The surface this nanobody covers is mostly helical, bordered by a short strand and a few loops. It belongs to a putative quinol monooxygenase from Maridesulfovibrio sp., possibly just one domain of it, and mixes exposed hydrophobic side chains with charged ones. Every structure and every effect on binding here is a computed estimate, and nothing has been measured.

Target: MTARIKAKSGCVDELRARLEKSVGGCAGQEGLLIYYLHQDKDDPALFMVYGHFSSEASYRMHMDSELLRKTYDDIVGLVESLPEVKFWTMLEKTGV

Starting nanobody: EVQLVESGGGLVQAGGSLRLSCVASGIDLSNGYLAWYRQPPGNERDWVATISRTKTVYADSVKGRFTVSRDNAKNTLYLQMNSLEPEDTATYYCWDLSYVIWGQGTLVTVSS

Co-folded model of the target and the binder:
């Protein structure tokens, strides 16, 4: 799963702080294997979350969690639109 | 099965009003993070409005003219469109963040 999130003008620092807190708060969620926050190197208003879930059910539990619902309530006024979410099939990986 | 179905589109004169509906199946809208988008002919989809559990936000182009609401008993999201302009002509879609799904869209045509 990848999610692209674009801050409104003047909202970058607040959005970043909210996203960092949200990602940190997801520690220990069952079936959440990878959950990494990124900022675009050229556009500081653009963020990307990379998520790897053990199953579709684990993704559903994450999306329905109180933590994530609170996150979306906190950021809805800070972003240009809803996050662009895409799902991927992992074909190959290298590393641990 | 998870599904969103839009309805209520049609032809309306400039200055008129329409109310669009988005009926959800397999999704509980009461805690949903949902949006209205629109796609003008020959253009990309533009964000219109978002409703979360506690907040509603609007694109500047529709603020003050459009209102989003939900009826949790009917599991339905509404878009009340007032003071319509020809530039509001588009196919209107509802979208759900949790399932990452679109409805089929409903066409709104605003004539001058």
């Amino acid at each position: 799963m990848t999610a692209r999130i674009k801050a409104k003008s003047g909202c970058v620092d607040e959005l970043r702080a909210r996203l960092e807190k949200s990602v940190g708060g997801c520690a220990g969620q069952e079936g959440l294997l990878i959950y990494y926050l990124h900022q675009d190197k050229d556009d500081p208003a653009l963020f990307m979350v990379y998520g790897h879930f053990s199953s579709e059910a684990s993704y559903r539990m994450h999306m329905d969690s109180e933590l994530l619902r609170k996150t979306y309530d906190d950021i809805v006024g800070l972003v240009e639109s809803l996050p662009e979410v895409k799902f991927w099939t992992m074909l190959e990986k290298t590393g641990v | 099965e998870v599904q969103l179905v839009e309805s209520g589109g049609g032809l309306v004169q400039a200055g008129g009003s329409l109310r669009l509906s988005c009926v959800a199946s397999g999704i509980d809208l009461s805690n949903g993070y949902l949006a209205w988008y629109r796609q003008p002919p020959g253009n990309e989809r533009d964000w219109v409005a978002t409703i979360s559990r506690t907040k509603t936000v609007y694109a500047d182009s529709v603020k003050g003219r459009f209102t989003v609401s939900r009826d949790n008993a009917k599991n339905t999201l509404y878009l009340q469109m007032n003071s319509l302009e020809p530039e509001d002509t588009a196919t209107y879609y509802c979208w759900d963040l949790s399932y990452v799904i679109w409805g089929q869209g409903t066409l709104v045509t605003v004539s001058s």

Residues are numbered sequentially along each chain, without an antibody numbering scheme. In the starting model, the binder's CDR2 gathers around the target's D73, CDR1 lies over Y72 and L82, and CDR3 reaches R60, V85 and F87. Each round makes swaps in the parent sequence, the best design so far, and is judged against it.

## Round 1: positions 35, 52 and 97

In simulations of the complex, the variant with A35→P, S52→N and L97→I is predicted to bind far less favorably than the parent sequence. It has no reliable placement, so its contacts are unknown. In the parent, A35 touches the target's L82, S52 hydrogen-bonds to D73, and L97 rests against Y72. Proline may disturb the strand at the end of CDR1, but the blame cannot be divided.

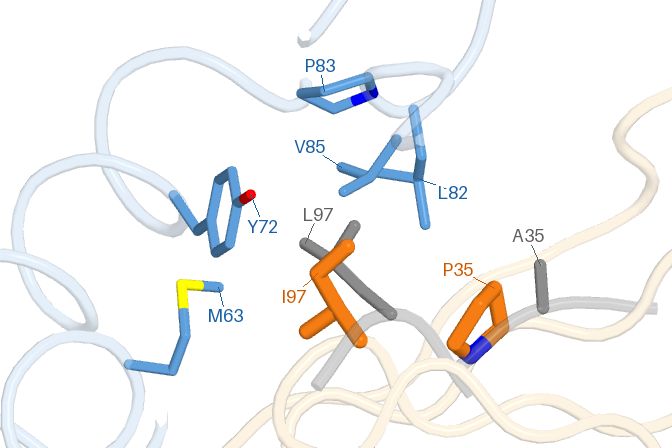
L97→I and A35→P near the target's M63, Y72, L82 and V85, with old side chains gray, new ones orange and target residues blue. In every panel, a dashed line is a polar contact in that particular model; a bond that most other predictions lack is treated as absent in the text.

## Round 2: position 52

S52→T leaves predicted binding about where it was. Threonine keeps serine's hydroxyl, and with it the hydrogen bond to the target's D73, while its nonpolar contact shifts from D73 to V76. The extra methyl group seems to be tolerated, but the parent sequence stays.

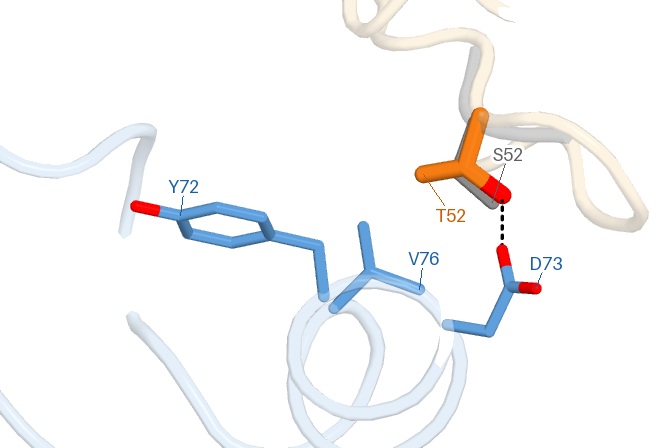
S52→T beside the target's Y72, D73 and V76.

## Round 3: positions 31, 55, 97 and 100

With N31→Y, K55→R, L97→Y and V100→W, the binder's hold is expected to loosen greatly. The original residues meet the target at R69, at D73 and V76, at Y72, and at V85 and F87, respectively. Every replacement is bigger, so crowding is plausible, though the modelled complex is too uncertain to show it.

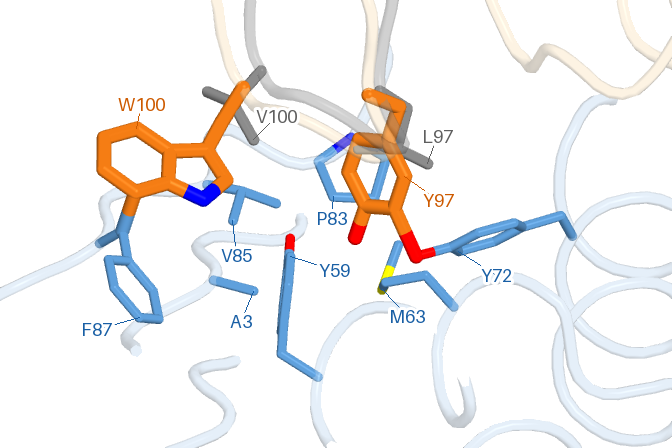
V100→W and L97→Y among the target's Y59, M63, Y72, V85 and F87.

## Round 4: positions 31, 52, 53 and 55

In terms of predicted binding, N31→F, S52→N, R53→Q and K55→A are a long step backward. No dependable pose emerges. In the parent, S52, R53 and K55 all hydrogen-bond to the target's D73, and R53 forms a salt bridge with E66. Removing positive charge opposite these acidic residues may be costly, although no swap is tested alone.

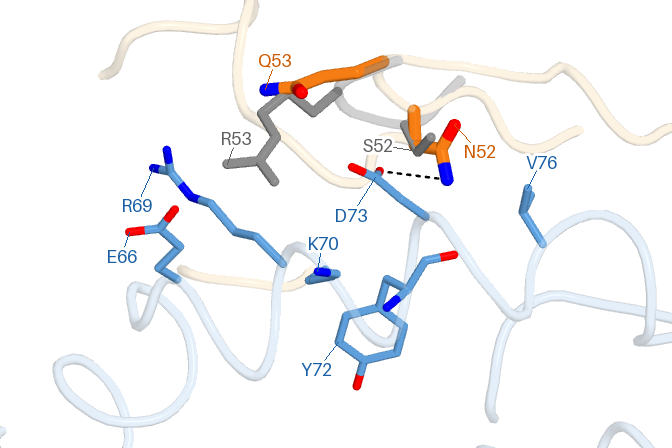
S52→N and R53→Q facing the target's E66, R69, Y72 and D73.

## Round 5: position 97

The computed effect of L97→I is plainly reduced engagement with the target. Leucine lies against the target's Y72, whereas the isoleucine variant cannot be placed with confidence. Isoleucine is just as hydrophobic but branches closer to the backbone, which may suit CDR3 less well in this particular parent.

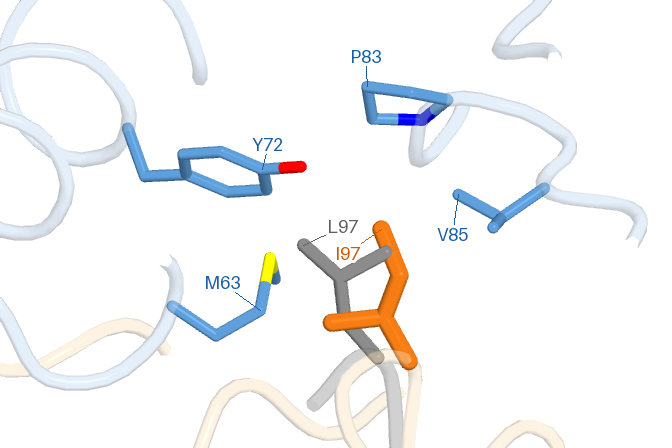
L97→I near the target's M63, Y72, P83 and V85.

## Round 6: position 99

The Y99→G variant is modelled to bind much less favorably than the parent sequence, and its position on the target becomes uncertain. The binder's Y99 leans on the target's R60, and aromatic rings are good partners for arginine's flat, charged tip. Glycine removes the ring and makes the loop more flexible, and either change could explain the loss.

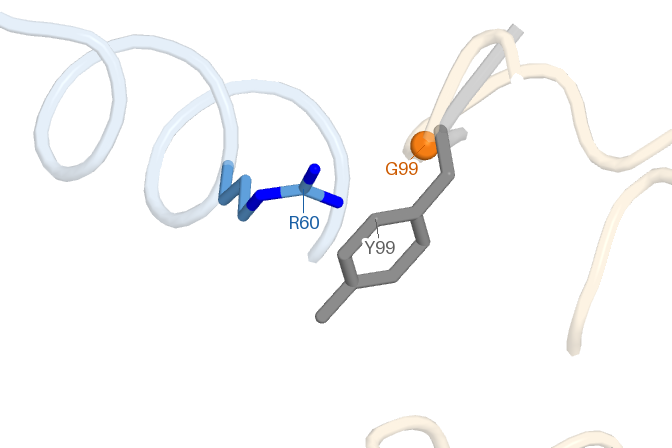
Y99→G opposite the target's R60.

## Round 7: positions 33, 34 and 54

Together, Y33→R, L34→W and T54→N sharply impair predicted binding, leaving no trustworthy pose. Arginine brings a charge to a position that faces the target's Y72, V76 and L82. Asparagine replaces a threonine that hydrogen-bonds to D73. L34 has no steady target contact, so tryptophan there might strain the nanobody's own fold. Any of these could be responsible.

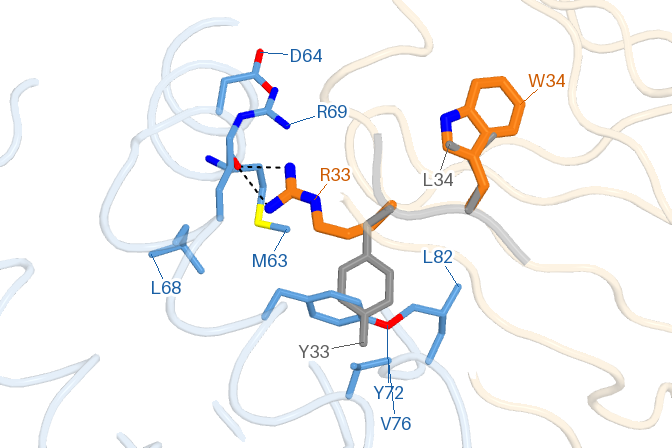
Y33→R and L34→W with the target's M63, R69, Y72, V76 and L82.

## Round 8: positions 34, 54, 99 and 100

Once L34→F, T54→I, Y99→L and V100→I are present, the modelled grip weakens severely. The new contacts cannot be read reliably. Isoleucine at 54 lacks a hydroxyl to offer the target's D73, and leucine at 99 has no ring for R60. Both are reasonable suspects, but the other swaps are not cleared.

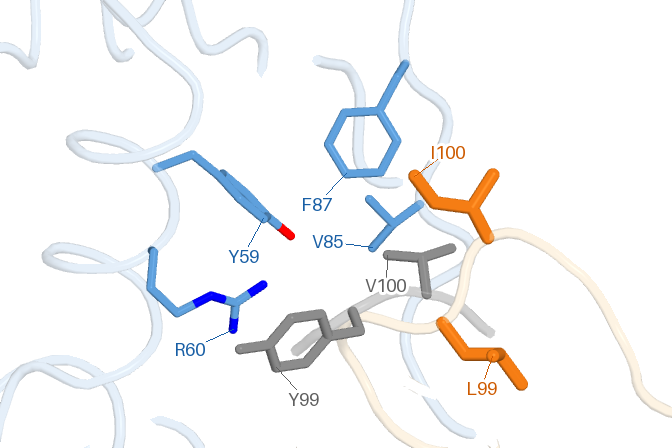
V100→I and Y99→L, laid onto the earlier design's pose, near the target's Y59, R60, V85 and F87.

## Round 9: positions 33, 55 and 98

Y33→L, K55→R and S98→W amount to a large setback in computed binding. The parent's small S98 hydrogen-bonds to the target's R60, an arrangement that bulky tryptophan might disrupt. The other swaps alter residues that touch V76. Without a convincing pose, the cause stays open.

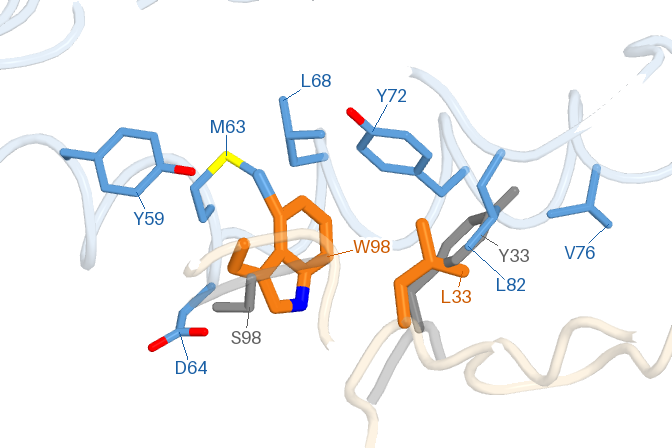
S98→W and Y33→L near the target's Y59, M63, D64, Y72 and L82.

## Round 10: positions 52, 95, 97 and 99

Predicted engagement falls steeply with S52→T, W95→F, L97→K and Y99→H, and the complex is poorly defined. Threonine at 52 is harmless alone in round 2, so suspicion falls on the rest. Lysine puts a charge where leucine meets the target's Y72, while the rings facing L82 and R60 both shrink.

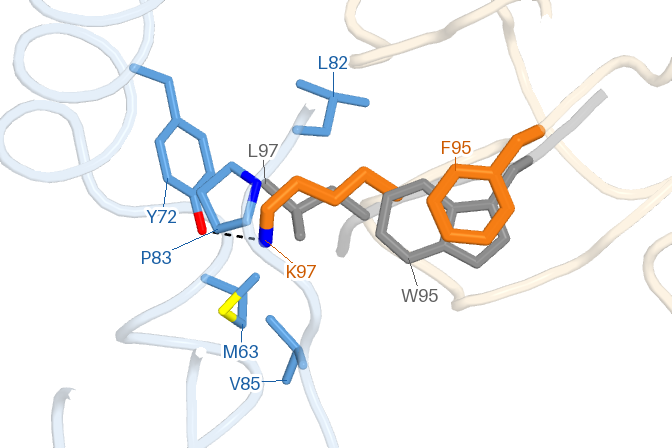
L97→K and W95→F beside the target's M63, Y72, L82 and V85.

## Round 11: positions 53, 55, 97 and 99

Simulated with R53→G, K55→G, L97→F and Y99→F, the nanobody is expected to bind far less favorably and finds no clear placement. The glycines strip away the side chains that reach the target's E66, D73 and V76, and probably loosen CDR2. That could be enough, so the result says little about either phenylalanine.

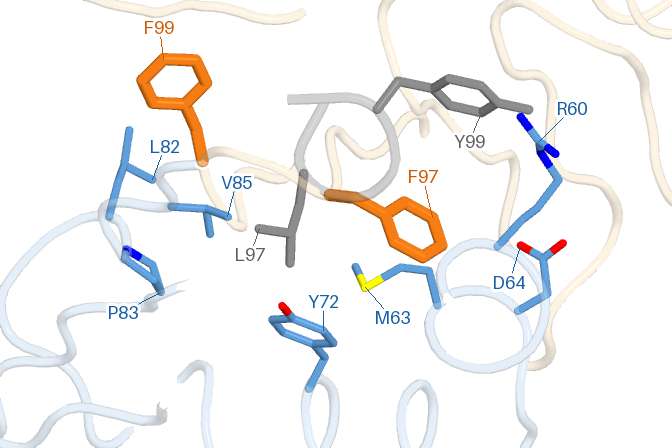
L97→F and Y99→F among the target's R60, M63, Y72 and V85.

## Round 12: positions 33, 57 and 100

The combination of Y33→V, V57→G and V100→P plainly impairs modelled binding. V33 keeps the target's Y72 but loses V76 and L82, G57 only grazes V76, and P100 keeps F87 without V85. The binder's W47 gains contact with E80, and S98 gains a hydrogen bond to D64, but S98 loses its side-chain bond to R60 and K55 its bond to the D73 backbone. Thinner coverage overall may explain the drop. The starting design remains the parent sequence.

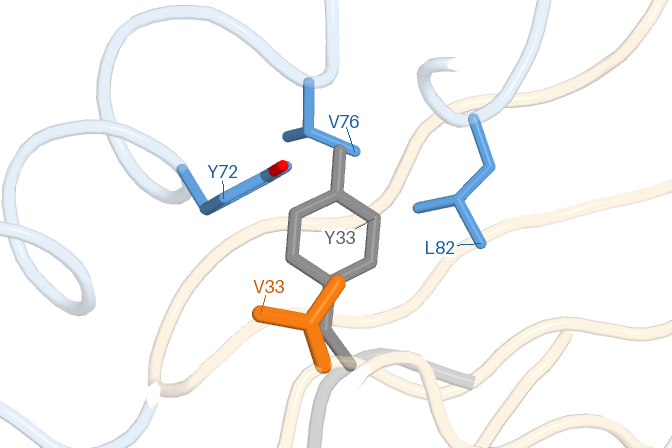
Y33→V facing the target's Y72, V76 and L82.

## Round 13: positions 57, 98 and 100

With V57→S, S98→Q and V100→R in place, the binder's hold is predicted to tighten. S57 still touches the target's V76 and adds hydrogen bonds to its backbone and to K8. Q98 trades serine's bonds to R60 for one to that residue's backbone, and lies along R60 and M63. R100 keeps valine's contacts with V85 and F87, adds Y59, and forms a salt bridge with E56. Arginine suits such an edge, with a hydrocarbon stem and a charged tip.

Elsewhere, the binder's N31 hydrogen-bonds to R69, Y33 shifts from V76 toward M63, and W95 leaves L82. The swaps share the credit, and all three enter the parent sequence.

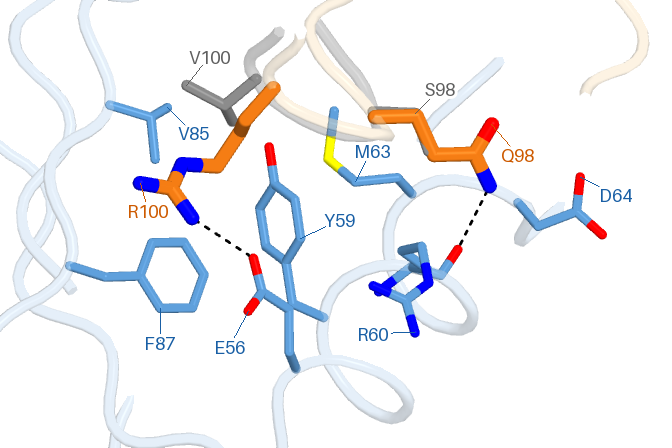
S98→Q and V100→R against the target's E56, Y59, R60, M63, V85 and F87.

## Round 14: position 33

In terms of predicted binding, Y33→V is an improvement over the parent sequence. The contacts do not explain why. Tyrosine touches the target's M63, R69 and Y72 and hydrogen-bonds to the backbone of M63 and R69, while valine keeps only Y72. The binder's A35, W47 and T50 lose contacts too, and its K63 comes near the target's like-charged K8.

The swap is carried forward. It also belongs to the losing set in round 12, where its companions or the different parent may have masked a benefit.

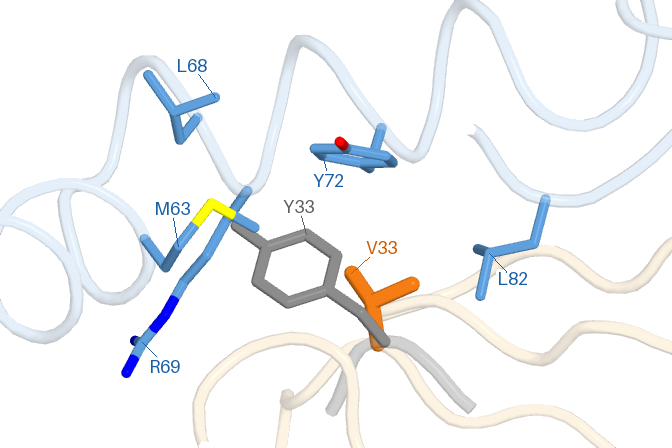
Y33→V near the target's M63, R69, Y72 and L82.

## Round 15: position 28

The computed effect of D28→T is target engagement comparable to the parent's. Neither residue at this CDR1 position makes steady contact with the target, which probably explains why dropping the charge matters so little. The swap is not kept.

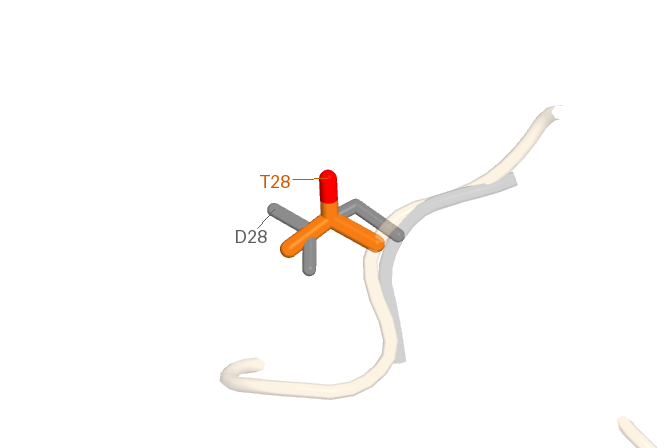
D28→T, with no target residue close enough to be drawn.

## Round 16: positions 29, 31, 52 and 97

The variant with L29→I, N31→W, S52→T and L97→I is predicted to bind more favorably than the parent sequence, and all four swaps are kept. Position 29 stays off the interface, and W31 only brushes the target's R69, which asparagine touches more fully. T52 retains the hydrogen bond to D73 and extends its packing from Y72 to D73 and V76, while the binder's T50 regains V76. I97 gives up M63 but keeps Y72, L82, V85 and a backbone hydrogen bond to Y59.

A snugger CDR2 is one possible reason, though no swap is isolated here. On the starting design, S52→T alone is neutral and L97→I alone is harmful, so their value appears to depend on the surrounding sequence.

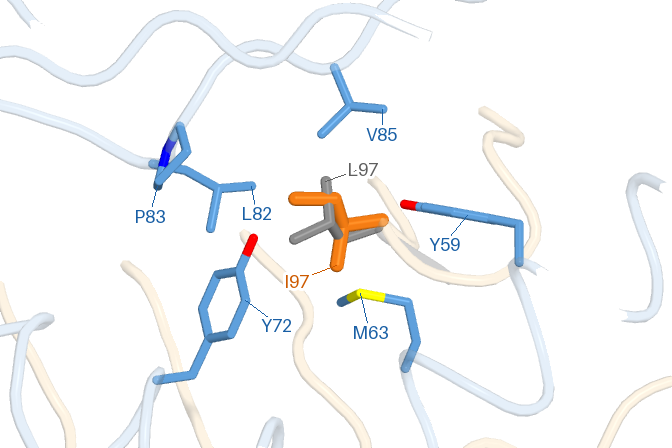
L97→I among the target's Y59, M63, Y72, L82 and V85.

## What this target wants

The round 16 design is the best overall, with a confidently modelled interface and far better predicted binding than the start.

Final nanobody: EVQLVESGGGLVQAGGSLRLSCVASGIDISWGVLAWYRQPPGNERDWVATITRTKTSYADSVKGRFTVSRDNAKNTLYLQMNSLEPEDTATYYCWDIQYRIWGQGTLVTVSS

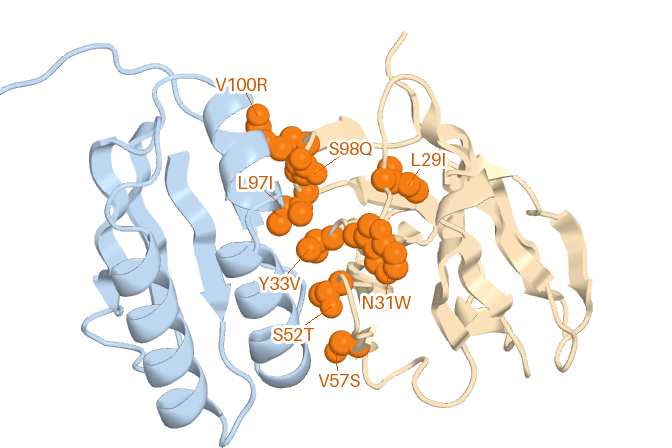
The whole final complex, with the target pale blue, the binder pale orange and side chains that differ from the start as orange spheres.

The predictions favor a polar CDR2 built around the target's D73. Hydroxyl side chains at binder positions 52 and 54 hydrogen-bond to it, R53 forms salt bridges with E66 and D73, and K55 lies across D73 and V76. Serine at 57 adds a bond to the V76 backbone.

For the hydrophobic patch of Y72, L82 and V85, they favor an aliphatic residue at 97, either leucine or isoleucine depending on context. Valine at 33 is enough to meet Y72 once positions 57, 98 and 100 have changed.

Along the rest of CDR3, they favor side chains that are partly polar and partly greasy. Q98 engages the target's R60, M63 and D64, Y99 rests on R60, and R100 covers Y59 and F87. Arginine's salt bridge to E56 is absent from the final model, so it may be dispensable.

The clearest thing to avoid is reducing Y99 to glycine. Removing CDR2's positive charges or the hydroxyl at 54, and putting a charge or an aromatic ring at 97, also accompany much weaker predicted binding, though only in combination with other swaps.